Reading a minibinder against a bacterial MOSC domain, one swap at a time

The residue to look at first on this target is an arginine on one of its helices. It sits where several parts of the binder converge, with a second arginine nearby and an acidic patch further along. The target is a bacterial MOSC domain-containing protein, and the binder is a 64-residue minibinder made of three helices joined by loops. Everything said here about structure or binding is computed; none of it has been measured in a lab.

Target sequence: MGELGAILRIQVQREPLKAPHGWYDPSRIVAVDEAELTSLGLVGIRGGERIVDAHHADHPRSRGGGRRALSVGFRGHYDAMAARFGERVRLGIAGENLVVDGPAVRTEDLAGGLVIVTADGVEVELRAPRPAAPCREFTTFLLGGREPRPRDELVDELEFLSGGTRGFIVSVGHLTAPVVLRVGDVVRVG
Starting binder sequence: GVADLSDEAADRLYDALLNGESVSREEIRAILRAAGFDPDDFDDDDQINALLIELRRKRRRRRR

Predicted structure:
Amino acid sequence: MGELGAILRIQVQREPLKAPHGWYDPSRIVAVDEAELTSLGLVGIRGGERIVDAHHADHPRSRGGGRRALSVGFRGHYDAMAARFGERVRLGIAGENLVVDGPAVRTEDLAGGLVIVTADGVEVELRAPRPAAPCREFTTFLLGGREPRPRDELVDELEFLSGGTRGFIVSVGHLTAPVVLRVGDVVRVG
Amino acid sequence: GVADLSDEAADRLYDALLNGESVSREEIRAILRAAGFDPDDFDDDDQINALLIELRRKRRRRRR
């Protein structure tokens, strides 16, 4: 099956993106040059500093028990979000770990999983991609607000962001060895 | 799941989740339980939003 594109951006969340006050804080997103992927999640590497992603099982404030350990987004979905919401949509604003230079894939297009091929030729299987559900905080942020709006005011936007538009969560629990990912690594369907 | 709900039950659940900020957490959990869901699967706002959107799509399919 086909190649989707190269990784454009690797990023980690230094802290959970919902600020202590309960609104979306994208300032906690940190772009990194490379990252170490294990079954526990992602650790970013920037200028020698190791930055544990907020969803990594070892992060002190990790909440998901590893269920959200790695997330992937696509440039085609960013194009769709930018068309709907305007200039607040910058590459990586949704906080997913990997942004791939690929089309706005549908969930069913990813049924076989994803494979990252590193520059060193290592193939990394990412299993069971599923849409990341949008939250009210991110959706309100895209609309220019801070305080999360009630659900009944956001349902159209939540639906627009669902189904993969706001990214995908993938399973990495099967991984047995660390792998270093870099911008430019190629992603294909499994 | 949602596919197993009657139209009436699905619409009641949808309205309750849509207005969830005006009802207590325990009321939402009771509504989920009565509809056959495990409330512990919906601790996060995004899990509630995913269910809400699934219910919305179910309502739309009835019009086809």
């Amino acid at each position: 099956m086909g190649e989707l594109g190269a990784i454009l951006r690797i990023q980690v969340q230094r802290e959970p993106l919902k600020a202590p006050h309960g609104w979306y804080d994208p300032s906690r997103i940190v772009a990194v040059d490379e990252a170490e992927l294990t079954s526990l999640g992602l650790v970013g590497i920037r200028g020698g500093e190791r930055i544990v992603d907020a969803h990594h099982a070892d992060h002190p404030r990790s909440r998901g028990g590893g269920r959200r350990a790695l997330s992937v987004g696509f440039r085609g979905h960013y194009d769709a979000m930018a068309a709907r919401f305007g200039e607040r949509v910058r590459l990586g604003i949704a906080g997913e770990n990997l942004v791939v230079d690929g089309p706005a894939v549908r969930t069913e297009d990813l049924a076989g999983g994803l494979v990252i091929v590193t520059a060193d030729g290592v193939e990394v299987e990412l299993r069971a991609p599923r849409p990341a559900a949008p939250c009210r905080e991110f959706t309100t942020f895209l609309l220019g607000g801070r305080e999360p709006r009630p659900r009944d005011e956001l349902v159209d936007e939540l639906e627009f962001l669902s189904g993969g538009t706001r990214g995908f969560i993938v399973s990495v629990g099967h991984l047995t060895a660390p792998v270093v990912l870099r911008v430019g690594d190629v992603v294909r369907v499994g | 799941g949602v596919a197993d709900l009657s139209d009436e039950a699905a619409d009641r659940l949808y309205d309750a989740l849509l207005n969830g900020e005006s009802v207590s957490r325990e009321e939402i959990r009771a509504i989920l339980r009565a509809a056959g869901f495990d409330p512990d699967d919906f601790d996060d706002d995004d899990q509630i939003n995913a269910l809400l959107i699934e219910l919305r799509r179910k309502r739309r399919r009835r019009r086809r």

That central arginine is the target's R151, and its neighbour is R136. In the starting design, binder D45 forms salt bridges with both, L17 gives R151 a backbone hydrogen bond, and I48, N49 and L52 touch it too. Further along helix 3, the binder's I53 rests against the target's L158 and E159, while R56, R57 and R60 face the acidic D156 and E159. Each trial below is compared with the best design so far.

Trial 1 is a swap of G to E at position 20, in the loop after helix 1. Introducing it is predicted to leave affinity for the target unchanged, so the starting design stays. G20 only grazes the target's R151, whereas E20 forms salt bridges with R136 and R151. Meanwhile the neighbouring E21 loses its own salt bridge with R136. The likely reading is that one acid partly replaces another, with little net gain.

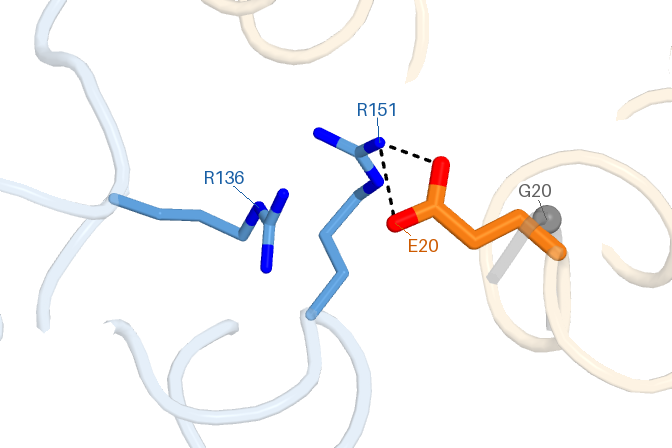
Close-up of G20E, with the old side chain in gray, the new one in orange and the target's R136 and R151 in blue. Throughout, dashed lines are the polar contacts of just the one model drawn; the text goes by what most predictions agree on, which may be fewer bonds.

Trial 2 makes two swaps: E to Q at position 21, in the same loop, and R to Y at position 56, in helix 3. Against the best design so far, the pair is predicted to be weaker, and it is dropped. E21 had a salt bridge with R136, while Q21 merely rests against P150. R56 lay along V155 and paired with D156 and E159; Y56 touches V155 and E159 and hydrogen-bonds to D156. Both swaps trade a charged side chain for a neutral one, which probably costs binding, though the pair can't be split.

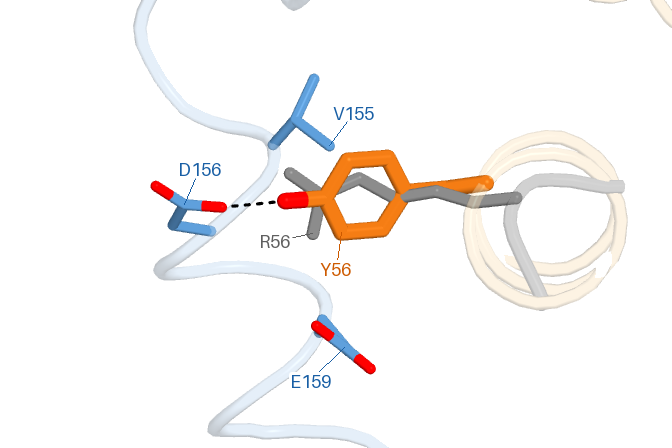
Close-up of R56Y, with the target's V155, D156 and E159.

Trial 3 is a swap of R to Q at position 57, in helix 3. It is expected to raise affinity for the target, and it becomes the best design so far. R57 had a salt bridge with E159 and a hydrogen bond to S162; Q57 keeps only a hydrogen bond to E159. The contact list alone wouldn't predict a gain. One possible reason is that R56 and R60 already supply positive charge to E159, so a third arginine adds mostly crowding of like charges.

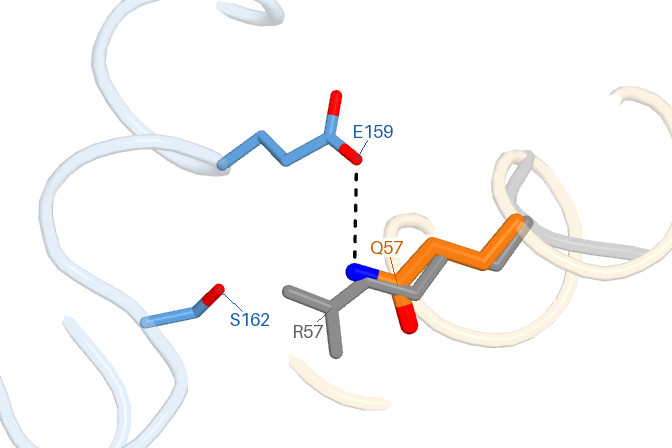
Close-up of R57Q, with the target's E159 and S162.

Trial 4 makes two swaps in helix 3: I to H at position 53 and R to N at position 60. Scoring them suggests far poorer binding to the target, and the best design so far stands. I53 rested against L158 and E159, and R60 held a salt bridge with E159. The model can't place the new complex with any certainty, so there are no new contacts to read. Losing a greasy side chain and a positive charge together is a plausible cause, but the shares are unknown.

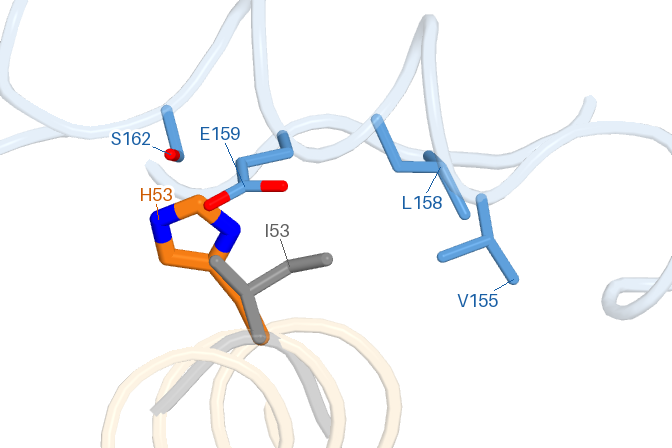
Close-up of I53H, the variant laid onto the earlier design's pose, with the target's V155, L158, E159 and S162.

Trial 5 makes two swaps: G to E at position 20, in the loop after helix 1, and I to D at position 48, in helix 3. The interface with the target is predicted to be far more stable, and this is the new best design so far. E20 now has a salt bridge with R136, and it hydrogen-bonds to the backbone of R151 and lies against it. I48 only rested on R151, while D48 forms a salt bridge with it. In the loop before helix 3, D38 and D41 gain salt bridges with R67 and R130, and D40 settles against R67. E21 and D45 each lose a contact with R136. G20E alone did little in trial 1, so the acid at position 48 probably matters, alone or in combination.

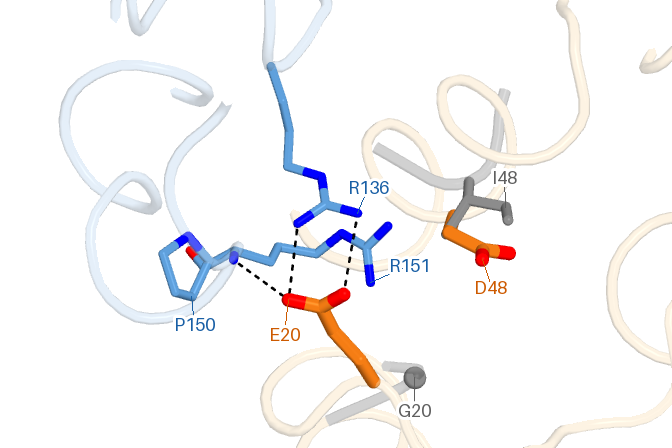
Close-up of G20E and I48D, with the target's R136, P150 and R151.

Trial 6 makes two swaps in helix 3: L to N at position 52 and R to Y at position 56. With them, this binder is predicted to grip the target far worse, and they are not kept. L52 lay against R151 and V155, and R56 touched V155 and paired with D156 and E159. Neither new side chain can be placed reliably. A polar residue in a greasy spot and a lost positive charge could each contribute.

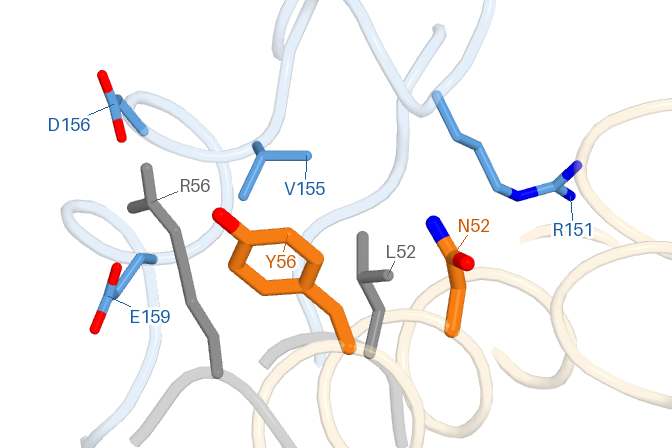
Close-up of L52N and R56Y, with the target's R151, V155, D156 and E159.

Trial 7 makes two swaps in helix 3: I to V at position 53 and R to L at position 60. Introducing them is predicted to decrease affinity for the target by a large margin, so they are set aside. V53 still rests against L158 and E159, as I53 did. R60 loses its salt bridge with E159, and L60 finds no lasting contact. E20 also moves its salt bridge from R136 to R151 and gives up its other contacts there. The lost charge opposite E159 is a likely factor, though two swaps came together.

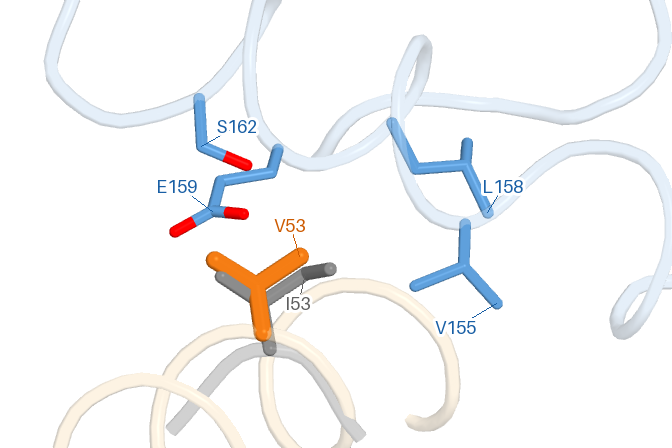
Close-up of I53V, with the target's V155, L158, E159 and S162.

Trial 8 is a swap of D to A at position 46, in helix 3. Against the best design so far, it is predicted to be equivalent, and it is not carried forward. D46 had a salt bridge with K18 and lay against A133 and C135, but it also sat near the like-charged E137. A46 makes only slight contact with A133 and P134. Perhaps losing the salt bridge is offset by easing that repulsion.

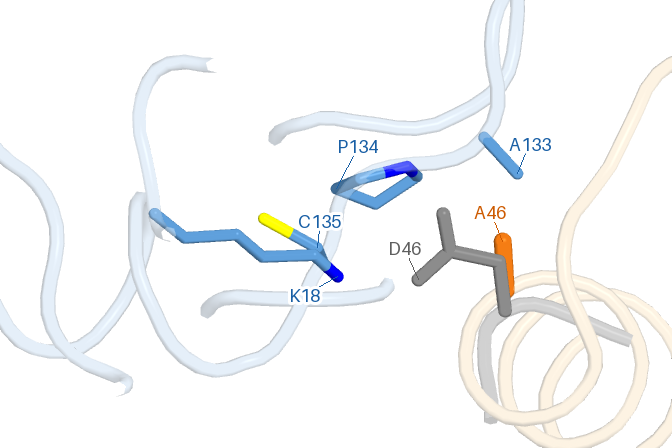
Close-up of D46A, with the target's K18, A133, P134 and C135.

Trial 9 makes two swaps: R to A at position 12, in helix 1, and S to P at position 24, in the loop between helices 1 and 2. They are expected to leave affinity for the target about the same, and the best design so far is kept. Neither position has a lasting contact with the target before or after, which fits the flat result.

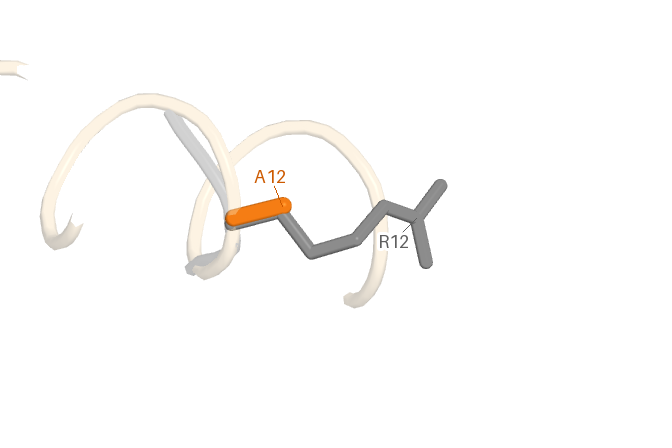
Close-up of R12A, with no target residue close enough to be drawn.

Trial 10 is a swap of L to I at position 5, in the loop leading into helix 1. Scoring it suggests roughly unchanged binding to the target, and the best design so far stays. Neither side chain reaches the target, and the two are alike in size and greasiness.

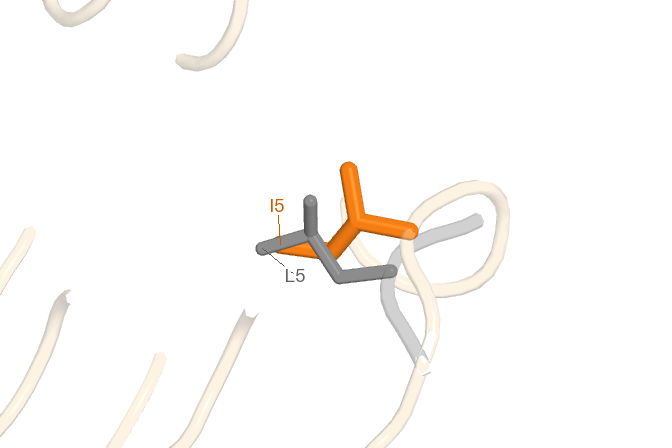
Close-up of L5I, with no target residue close enough to be drawn.

Trial 11 is a swap of I to V at position 53, in helix 3, this time alone. The interface with the target is predicted to be about as stable as before, and the best design so far remains. V53 rests against L158 and E159 just as I53 does, so a slightly smaller greasy side chain seems to suffice. By inference, the large loss in trial 7 needed R60L, alone or in combination.

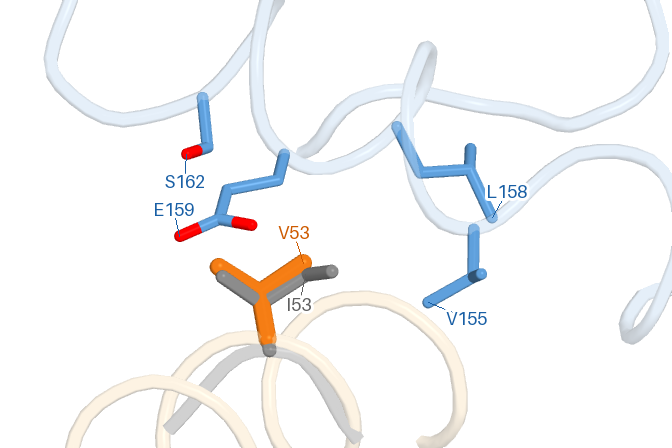
Close-up of I53V as a single swap, with the target's V155, L158, E159 and S162.

Trial 12 is a swap of L to V at position 18, in helix 1. With it, this binder is predicted to grip the target about the same, and it isn't adopted. L18 lay against D152 and V155. V18 keeps D152, adds a backbone-to-backbone hydrogen bond with it, and lets go of V155, while I53 gains a touch on S162. These small changes plausibly cancel.

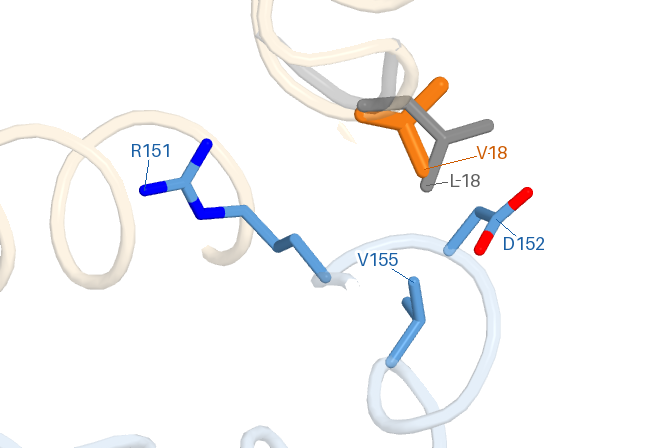
Close-up of L18V, with the target's R151, D152 and V155.

Trial 13 makes two swaps: L to E at position 17, in helix 1, and R to Y at position 56, in helix 3. Introducing them is predicted to decrease affinity for the target greatly, and the best design so far is unchanged. L17 reached R151 through its backbone, and R56 paired with D156 and E159. The new complex can't be placed with confidence. Losing the positive charge at 56 may contribute; the share due to L17E is unclear.

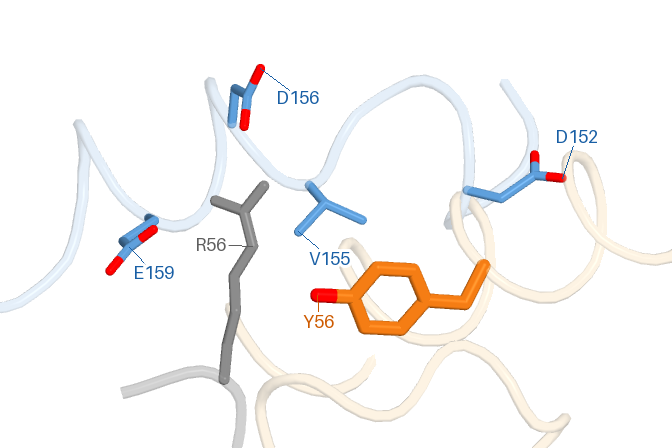
Close-up of R56Y, the variant laid onto the earlier design's pose, with the target's D152, V155, D156 and E159.

Trial 14 is a swap of I to L at position 31, in helix 2. Against the best design so far, it is predicted to be equivalent, and it goes no further. Neither residue touches the target, and the two side chains are similar in size and greasiness. Elsewhere, I53 gains contact with S162 and D45 is no longer close to E137.

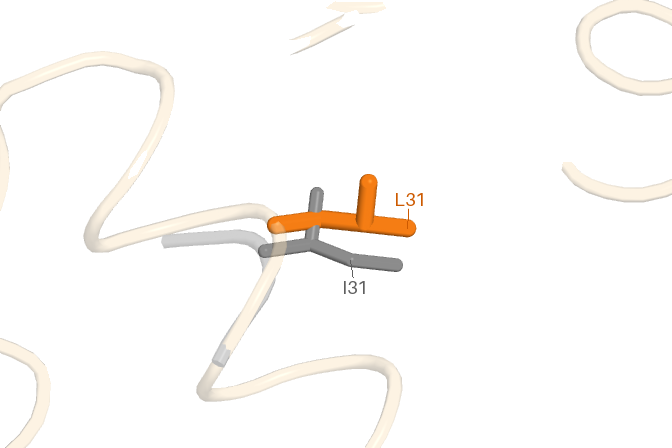
Close-up of I31L, with no target residue close enough to be drawn.

Trial 15 makes two swaps in helix 3: D to I at position 48, which restores the starting residue, and I to L at position 53. They are expected to lower affinity for the target by a large margin, and they are rejected. D48 had a salt bridge with R151, while I48 only rests on it. L53 still touches L158 and E159. D38 also loses its salt bridge with R67. Removing the acid facing R151 is the likelier cause, though I53L is not tested alone.

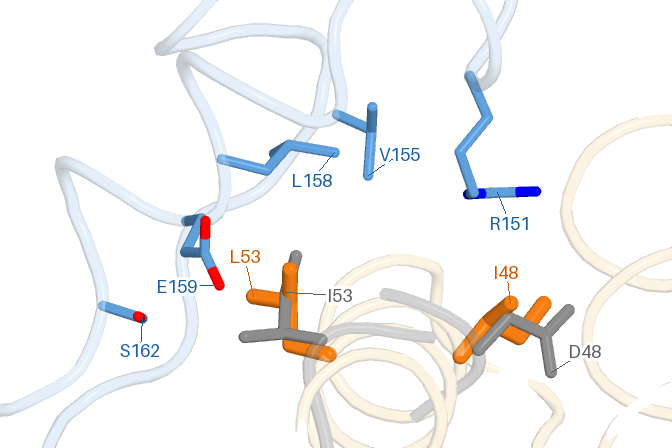
Close-up of I53L and D48I, with the target's R151, V155, L158, E159 and S162.

Trial 16 makes two swaps: D to Y at position 40, in the loop before helix 3, and I to H at position 53, in helix 3. Scoring them suggests far poorer binding to the target, so the best design so far holds. D40 lay against R67, and I53 against L158 and E159. The model offers no reliable placement for either new side chain. A more polar residue at 53 may hurt, but D40Y could share the blame.

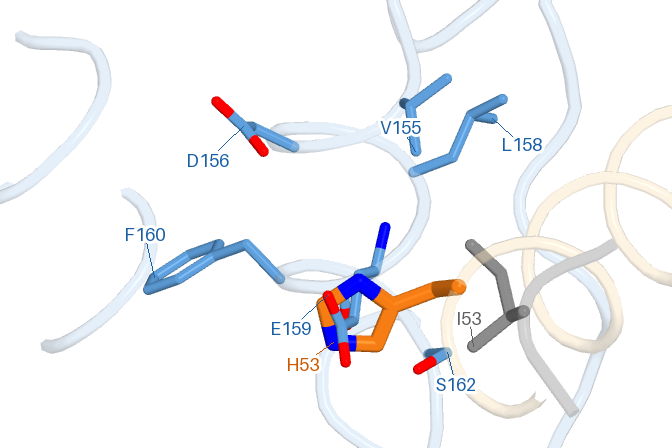
Close-up of I53H, the variant laid onto the earlier design's pose, with the target's V155, D156, L158, E159, F160 and S162.

Trial 17 makes two swaps: I to V at position 53, in helix 3, and R to Q at position 64, the last residue of the chain. The interface with the target is predicted to be about as stable as before, and the best design so far stays. V53 keeps its contacts with L158 and E159, and position 64 has no lasting contact either way, which fits the result.

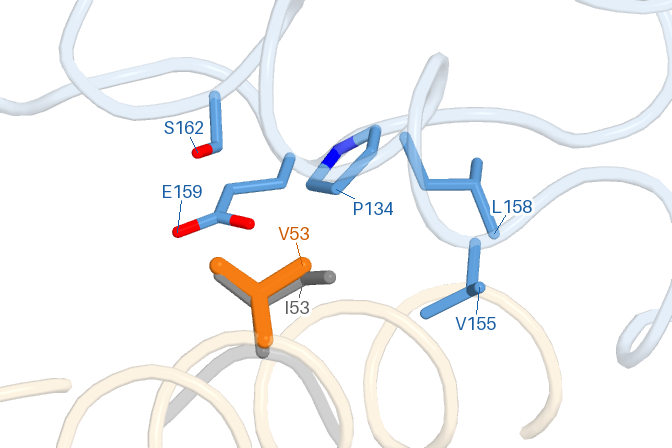
Close-up of I53V, with the target's P134, V155, L158, E159 and S162.

Trial 18 is a swap of D to W at position 38, in the loop before helix 3. With it, this binder is predicted to grip the target far worse, and it is not kept. D38 had a salt bridge with R67, and W38 has no lasting contact. D40 also leaves R67, and D41 loses R130 and I169. A bulky neutral side chain can't replace an acid's charge beside an arginine, and the rest of the loop seems to suffer with it.

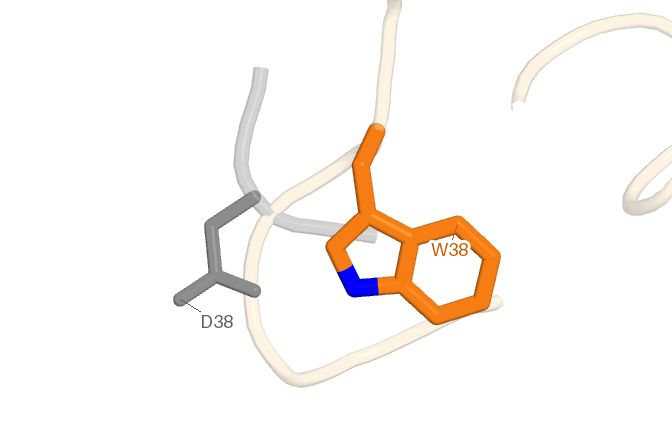
Close-up of D38W, the old binder laid onto the new pose, with no target residue close enough to be drawn.

The overall best is the design from trial 5, which carries G20E, I48D and R57Q. It is predicted to bind far more strongly than the starting design.

Final binder sequence: GVADLSDEAADRLYDALLNEESVSREEIRAILRAAGFDPDDFDDDDQDNALLIELRQKRRRRRR

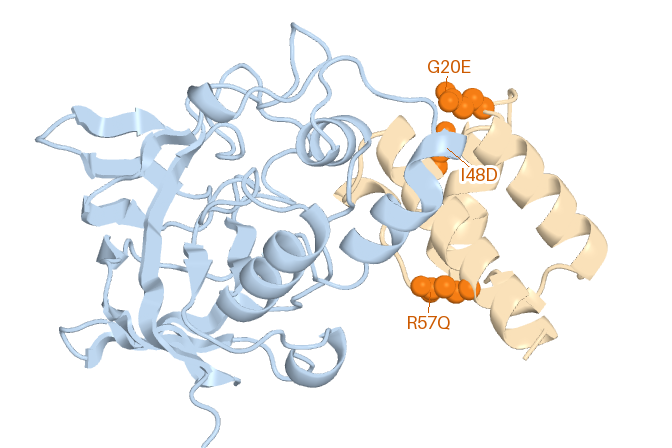
The whole final complex, with the target in pale blue, the binder in pale orange and the side chains that differ from the start as orange spheres.

So what does this target want from a binder? The predictions favor acids facing its arginines. D48 opposite R151 has the best support, though it was always swapped alongside something else, and D38 opposite R67 is backed by a single swap. E20 adds contacts but does little by itself. D45 bridges R136 and R151 but was never varied.

Along the rest of helix 3, position 53 wants a greasy side chain: valine does as well as isoleucine, while histidine appears only in pairs that fare far worse. Position 52 probably wants to stay greasy too, on the evidence of one pair. Arginine looks best at 56 and 60, facing D156 and E159, though tyrosine at 56 was never tried alone. More positive charge isn't always better, since glutamine is preferred at 57.

Positions 18 and 46 tolerate the changes tried, as do 5, 12, 24, 31 and 64, which lie away from the target. What to avoid is removing acids near the target's arginines, or putting polar or neutral side chains where helix 3 needs greasy or positive ones.